# Fitting a helical minibinder to a DUF4315 family protein

This site on a bacterial DUF4315 family protein poses a mixed chemical problem. Its helices expose nonpolar side chains, while nearby stretches offer backbone groups and acidic side chains that interact well with water. A binder has to match the shape of this surface and compensate any polar group that it strips of water.

Target sequence: MDDSKLNRLREELKAAKKKRDSWEAKVKDLERRYNEAEKVCVYGIFQAANMTPEQLAELIRSAASGIPRTPAFLQEADTEDDTYEEEENKE

Starting minibinder, 68 residues: SKKRFRRKVRKILRDFFAKAQEVVRKAEEAGETSPAGKERVRRQILLLWPEMPASLIRLDRASRAAAQ

Backbone model:
């Protein structure tokens, strides 16, 4: 029987599994880095939308509760959107 | 504009809570009011959560493209 072919295939399989494991580690690292970058982007978006730290904390608490309720600052301010036109930013 | 951007951000957030409240409403109609049922609802809401950051980032990207 040709044992050299079987041994070669074993070594190729082992090398391929090692490379697969390396790529899986890279995927996990990239996912972690992407999630952190996403958080930074979202917080910047909230700041650009003039959300206060108190409003952000309320949003997070409401979203994490077992029965989420729309935060009051989202409901009340929206009905009076036209009152925000004369903000200091005119761009 | 900044006012329009703020309004769209707020709409995305309200839409998320509206979807989450609909999940709760449907669970109540199905009689899922036990502690185990509430945990199932919470997990369903967690599956909705990734849509909110994605929508916000899409909005921000579109807003920047329009502003040049």

All structures and binding effects described here are computed predictions, not measurements. Each mutant is made from the working design, the best so far, and compared with it. Target residues are always labelled as such, and all others belong to the binder.

## 1. Ile57 to Ser

Replacing Ile57 with Ser makes the modelled interaction much weaker. Ile57, on helix 2, only grazes target Glu38, Cys41 and Ile45, yet the mutant cannot be placed reliably on the target. A small polar side chain may leave this patch poorly covered. Ile57 stays.

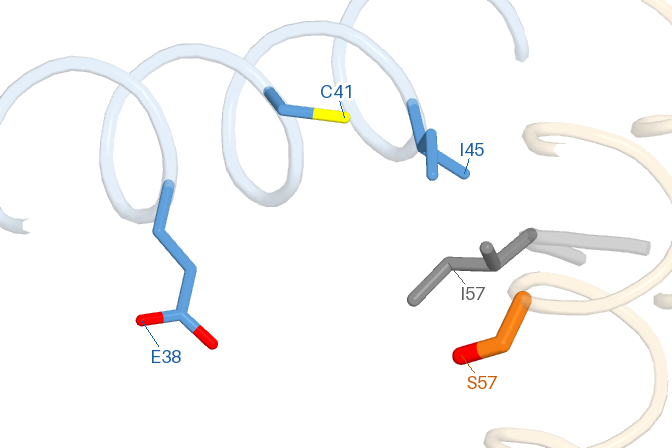
Ile57 to Ser, with the old side chain gray, the new one orange, and target Glu38, Cys41 and Ile45 blue. Throughout, dashed lines are the polar contacts of just the one model drawn; the text counts only contacts that most of the models share.

## 2. Val9 to Ala, Arg14 to Tyr

Val9 to Ala with Arg14 to Tyr is predicted to be very harmful and is dropped. On helix 1, Val9 rests against target Ala49, while Arg14 lies against target Leu74 and hydrogen-bonds to its backbone. The mutant's contacts are uncertain, and either replacement could be responsible.

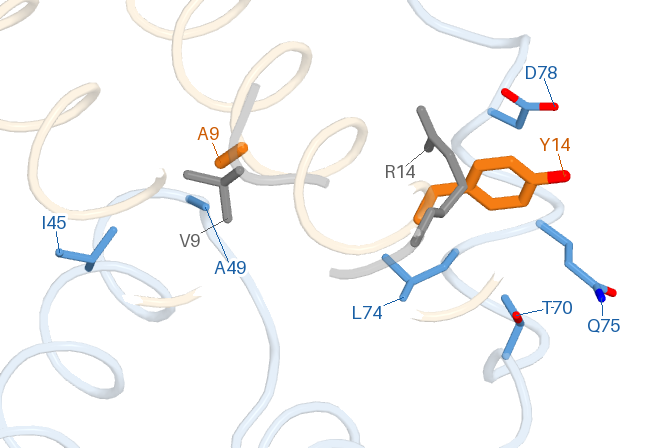
Val9 to Ala and Arg14 to Tyr, with target Ala49, Leu74 and Asp78.

## 3. Gln21 to Phe, Trp49 to Leu

With Gln21 to Phe and Trp49 to Leu, the design is far less likely to bind, by the model. Gln21 brushes the target loop from Pro68 to Thr70, and Trp49 covers target Ala63. No dependable complex emerges to show whether losing the amide or the broad ring matters more. Neither replacement is kept.

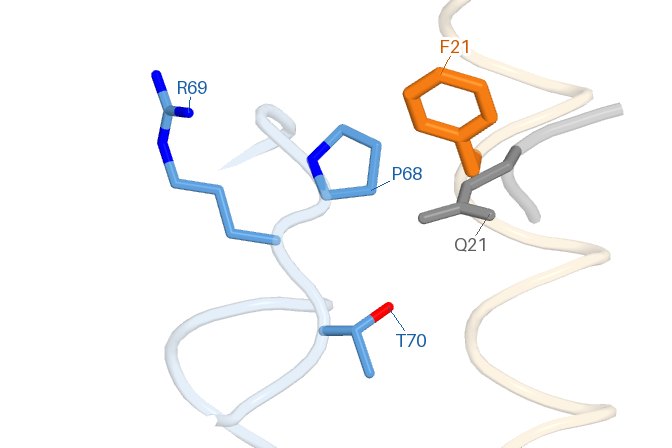
Gln21 to Phe beside target Pro68, Arg69 and Thr70.

## 4. Lys3 to His, Leu56 to Trp

Lys3 to His plus Leu56 to Trp greatly weakens the modelled interaction. Lys3 hardly reaches target Asp81, whereas Leu56 sits against target Ile45 and Phe46. Tryptophan may be too bulky there, though its effect is not isolated and the mutant's placement is unclear. Both are discarded.

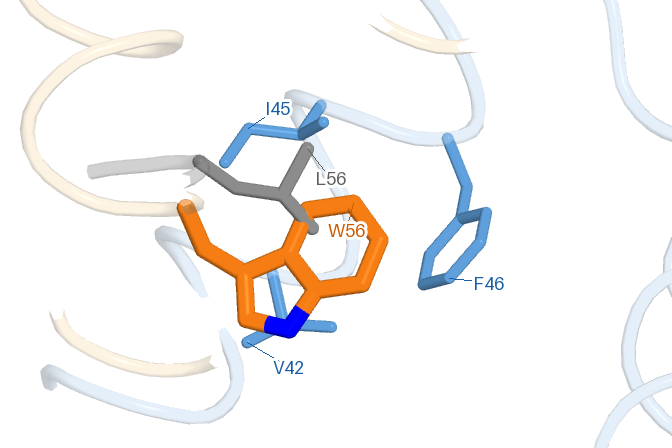
Leu56 to Trp beside target Val42, Ile45 and Phe46.

## 5. Arg7 to Pro, Leu13 to Glu

Changing Arg7 to Pro and Leu13 to Glu is predicted to do severe harm. Arg7 has no regular partner, while Leu13 nestles among target Phe46, Leu59 and Leu74. Proline could disrupt helix 1, and burying a carboxylate among nonpolar groups is costly. The mutant finds no convincing fit and is dropped.

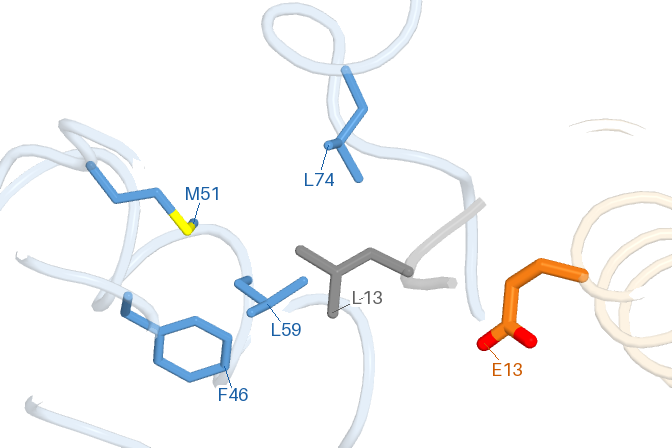
Leu13 to Glu, laid onto the earlier design's pose, with target Phe46, Leu59 and Leu74.

## 6. Arg6 to Asn, Arg10 to Val

The modelled interaction gets much weaker with Arg6 to Asn and Arg10 to Val. Arg6 leans on target Ala49, and Arg10 hydrogen-bonds to the backbone of target Phe73 and Leu74. The new contacts are unresolved, but both side chains are shorter, and valine's cannot donate hydrogen bonds. Both arginines stay.

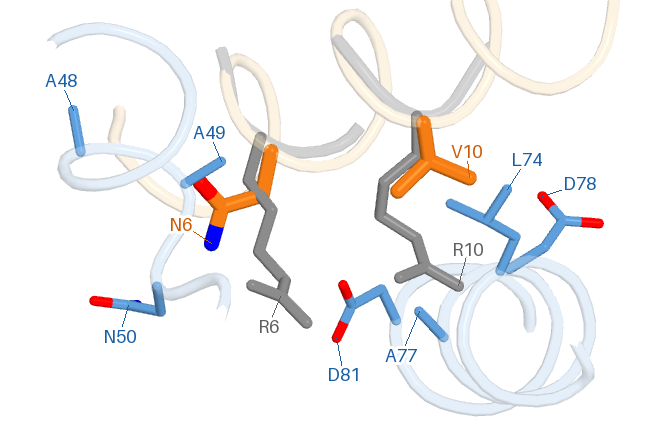
Arg6 to Asn and Arg10 to Val, with target Ala49, Leu74 and Asp78.

## 7. Lys2 to Ile, Arg14 to Tyr

Lys2 to Ile with Arg14 to Tyr is predicted to be harmful and is not kept. Isoleucine cannot reproduce Lys2's salt bridge to target Glu88, and tyrosine may lose the backbone bond to target Leu74, though the bound geometry is uncertain. The loss is milder than in mutant 2, hinting that Val9 to Ala contributes there.

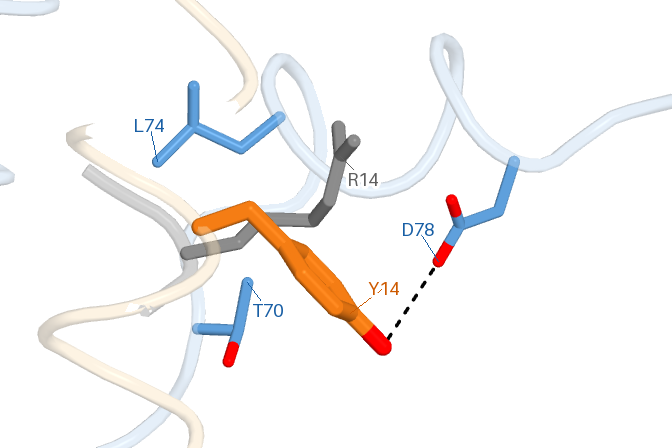
Arg14 to Tyr beside target Thr70, Leu74 and Asp78.

## 8. Gln21 to Arg

Gln21 to Arg alone makes binding less likely, by the model. Gln21 skims target Pro68, Arg69 and Thr70, so a longer, positive side chain might crowd the loop or repel the target's arginine. No reliable structure confirms this, and Gln21 remains.

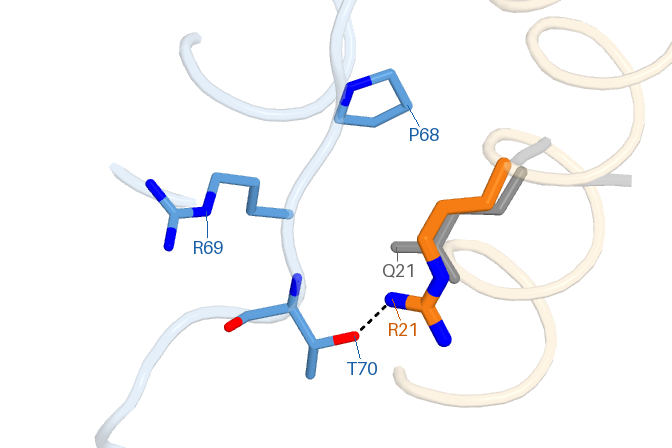
Gln21 to Arg beside target Pro68, Arg69 and Thr70.

## 9. Lys2 to Ser, Val9 to Ala, Leu13 to Ile

Together, Lys2 to Ser, Val9 to Ala and Leu13 to Ile sharply weaken the modelled interaction. They remove the charge facing target Glu88, shrink the side chain at target Ala49, and reshape the one at target Phe46, Leu59 and Leu74. The mutant has no settled placement, and the effects cannot be separated. All are dropped.

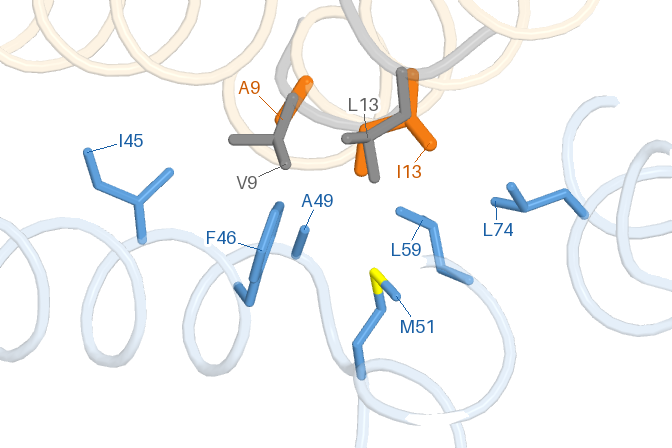
Val9 to Ala and Leu13 to Ile, with target Phe46, Ala49, Leu59 and Leu74.

## 10. Lys3 to Tyr

Replacing Lys3 with Tyr makes the modelled interaction stronger. Where lysine only grazes target Asp81, tyrosine lies against target Thr79 and Glu80. Its ring probably offers this polar stretch a broader, more rigid surface. This mutant becomes the working design.

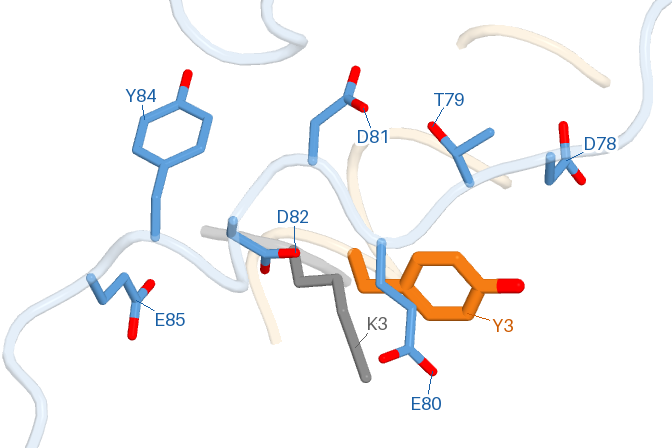
Lys3 to Tyr beside target Thr79, Glu80 and Asp81.

## 11. Tyr3 to Arg, Val9 to Phe, Arg14 to Ala

Tyr3 to Arg, Val9 to Phe and Arg14 to Ala are jointly predicted to be very harmful. The ring at target Thr79 and Glu80 goes, as do Arg14's backbone bond to target Leu74 and the salt bridge it now makes with target Asp78. Phenylalanine might also crowd target Ala49, but the complex is too uncertain to tell. None is kept.

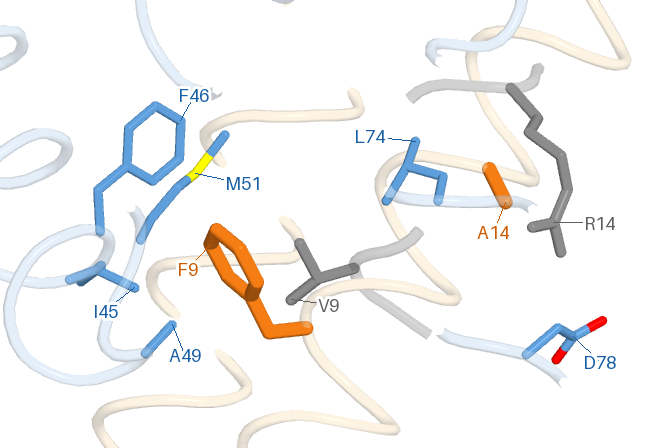
Val9 to Phe and Arg14 to Ala, with target Ala49, Leu74 and Asp78.

## 12. Pro50 to Lys, Pro53 to Gly

With Pro50 to Lys and Pro53 to Gly, the design is more likely to bind, by the model. Pro50 has no lasting contact, whereas Lys50 forms a salt bridge with target Glu38. Pro53 rests on that glutamate, while Gly53 merely brushes target Val42. Elsewhere, Phe16 gains packing against target Ala63, Trp49 against target Leu59, and Ile57 against target Glu38. The charge pair may help, and so may freeing helix 2 of these prolines. Both replacements are carried forward.

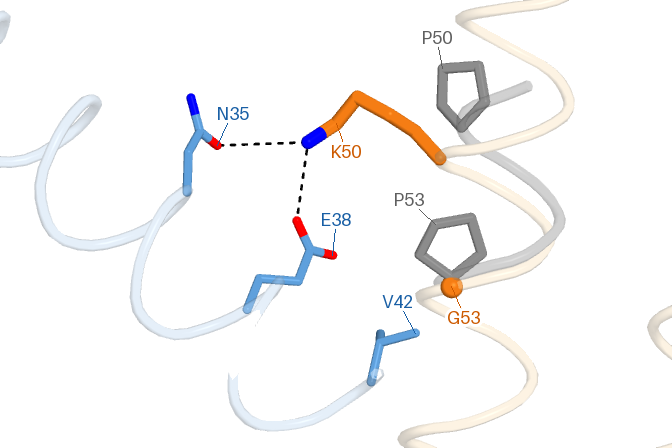
Pro50 to Lys and Pro53 to Gly, with target Asn35, Glu38 and Val42.

## 13. Gln21 to His, Glu39 to Ala, Ala54 to Lys

Gln21 to His, Glu39 to Ala and Ala54 to Lys are together predicted to be harmless but bring no gain. Gln21 by now hydrogen-bonds to the backbone of target Pro68, and histidine does likewise. Position 39 still has no steady partner, and position 54 only skims target Glu38 either way. The working design is unchanged.

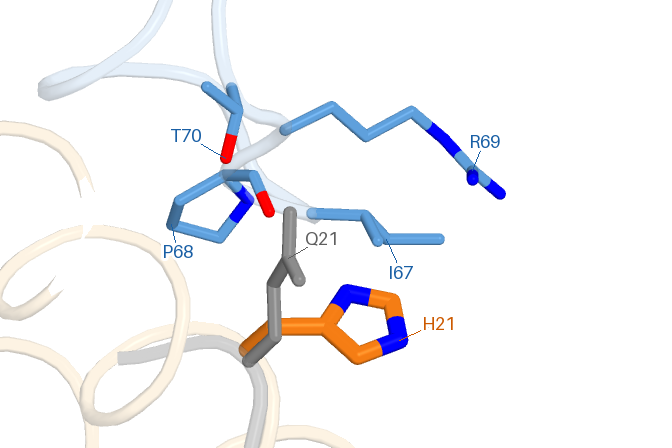
Gln21 to His beside target Pro68, Arg69 and Thr70.

## 14. Ile57 to Thr

Ile57 to Thr leaves the modelled interaction much weaker. Isoleucine fits against target Glu38, Cys41 and Val42, while threonine keeps only a faint contact with target Ile45. Threonine branches as isoleucine does, so this result, with mutant 1, suggests that nonpolar bulk is what matters. Ile57 stays.

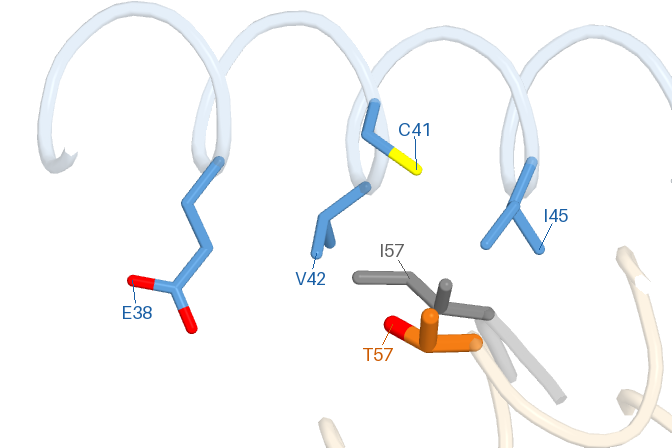
Ile57 to Thr beside target Glu38, Cys41, Val42 and Ile45.

## 15. Arg7 to Gln

After Arg7 to Gln, the modelled interaction is about the same. Packing against target Asp78 gives way to a hydrogen bond with it. Losses elsewhere may offset that bond: Phe5 leaves target Ile45, Ile57 leaves target Glu38, and Arg6 loses a backbone bond to target Ala49. Arg7 is retained.

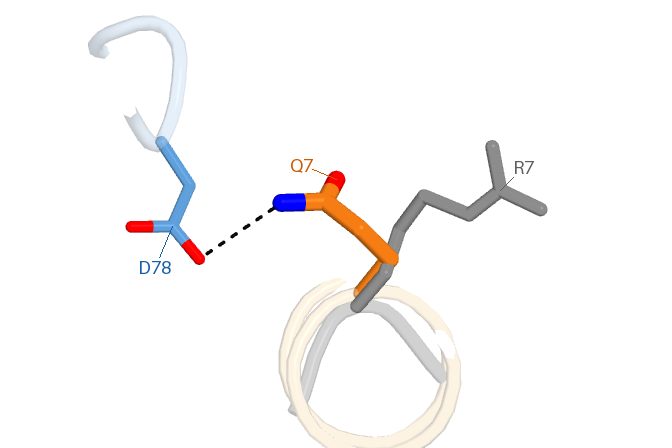
Arg7 to Gln beside target Asp78.

## 16. Tyr3 to Phe, Phe17 to Leu, Gln21 to Glu

Tyr3 to Phe, Phe17 to Leu and Gln21 to Glu make binding far less likely, by the model. Tyr3 touches target Glu80, and Phe17 is cradled by target Leu59, Ser62, Ala63, Pro68 to Pro71, and Leu74. Leucine may underfill that hollow, and charged glutamate cannot donate Gln21's hydrogen bond to target Pro68. No trustworthy complex points to a single cause, and all are discarded.

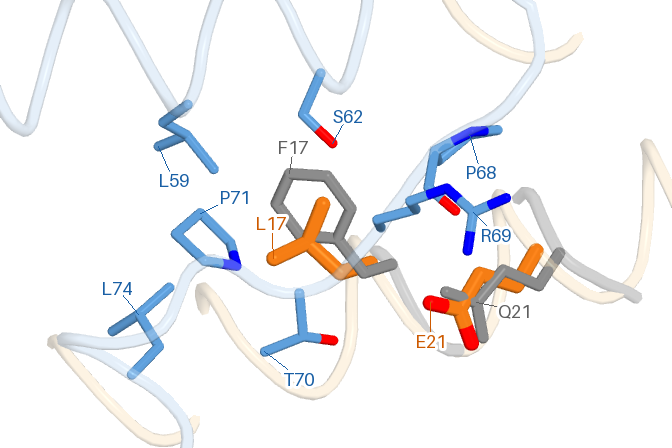
Phe17 to Leu and Gln21 to Glu, with target Leu59, Pro68, Thr70 and Leu74.

## 17. Leu13 to Ala, Leu46 to Asp, Ala54 to Lys

The combination of Leu13 to Ala, Leu46 to Asp and Ala54 to Lys is predicted to be helpful. Ala13 keeps contact with target Leu74 but gives up target Phe46 and Leu59. Position 46 still lacks a stable partner, and position 54 still just grazes target Glu38, so these local contacts do not explain the gain.

Elsewhere, Val9 now reaches target Phe46 and Arg42 hydrogen-bonds to the backbone of target Ala63 and Ala64, while Phe5 leaves target Ile45. The helices may be settling differently, though no one replacement can take the credit. All three enter the working design.

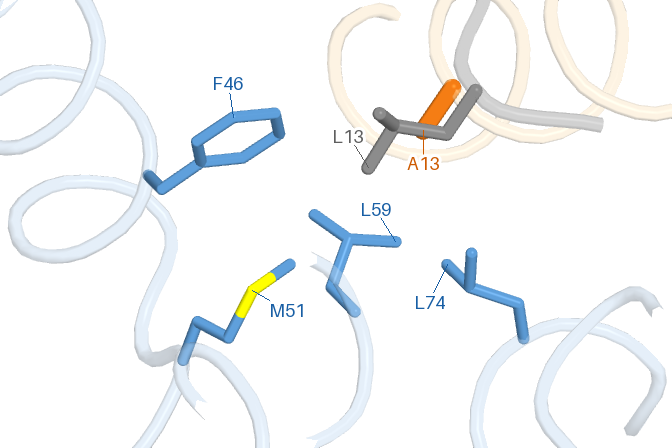
Leu13 to Ala beside target Phe46, Leu59 and Leu74.

## 18. Arg10 to Lys, Glu32 to Lys, Lys54 to Arg

Arg10 to Lys, Glu32 to Lys and Lys54 to Arg leave predicted binding essentially unchanged. Lys10, also a positive donor, preserves the backbone bonds to target Phe73 and Glu76 and the salt bridge to target Asp78. Loop position 32 makes no consistent contact, position 54 stays marginal, and Arg14 gains packing against target Gln75. The mutant is not adopted.

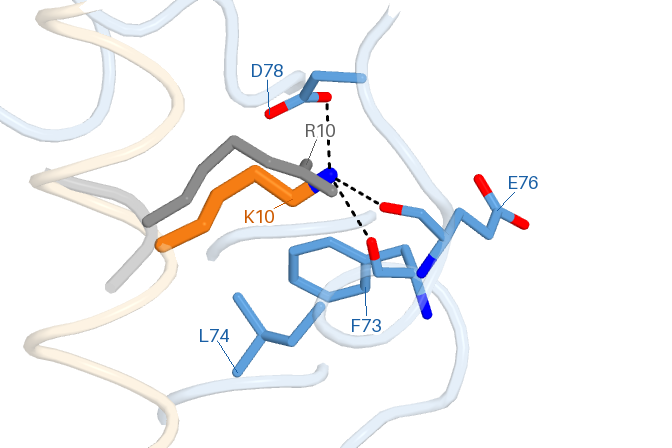
Arg10 to Lys beside target Phe73, Leu74, Glu76 and Asp78.

## What this target wants from a binder

The best design is mutant 17, which is far more likely to bind than the start, by the model. It carries Lys3 to Tyr, Leu13 to Ala, Leu46 to Asp, Pro50 to Lys, Pro53 to Gly and Ala54 to Lys.

Final sequence: SKYRFRRKVRKIARDFFAKAQEVVRKAEEAGETSPAGKERVRRQIDLLWKEMGKSLIRLDRASRAAAQ

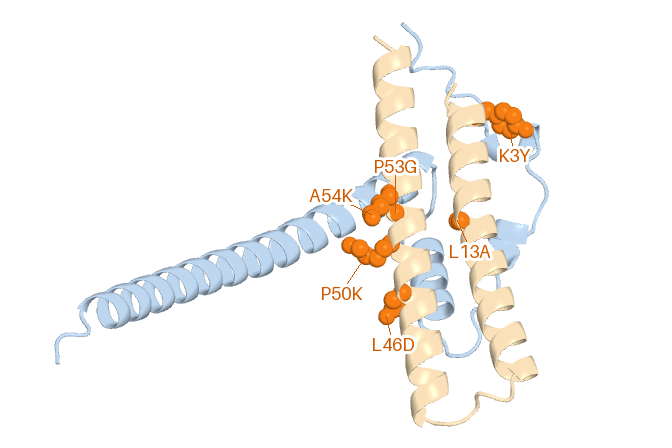
The final complex, with the target pale blue, the binder pale orange, and side chains that differ from the start as orange spheres.

The predictions favor a nonpolar face shared between the binder's helices. The clearest case is Ile57, against target Glu38, Cys41 and Val42. Phe17 fills the hollow between target Leu59 and Leu74, Phe16 and Trp49 cover target Ala63, and Phe5, Val9, Met52 and Leu56 line the target helix from Ile45 to Ala49. Position 13 can be as small as alanine, at least alongside its companion replacements.

Around this face, they favor hydrogen-bond donors and positive charges. Arg10 and Arg14 engage the target's backbone and its Asp78, Gln21 and Arg42 bond to other target backbone groups, and Lys50 pairs with target Glu38. Lysine appears acceptable at position 10, as does histidine at 21. Tyrosine is favored over lysine at position 3, although its contacts do not persist in the final complex.

The predictions argue most directly against small polar residues at 57 and arginine at 21. More tentatively, since these replacements come in combinations, they discourage resizing Val9, shrinking Phe17 or Trp49, enlarging Leu56, burying a charge at 13, putting proline in helix 1, and removing the positive donors at 10 and 14.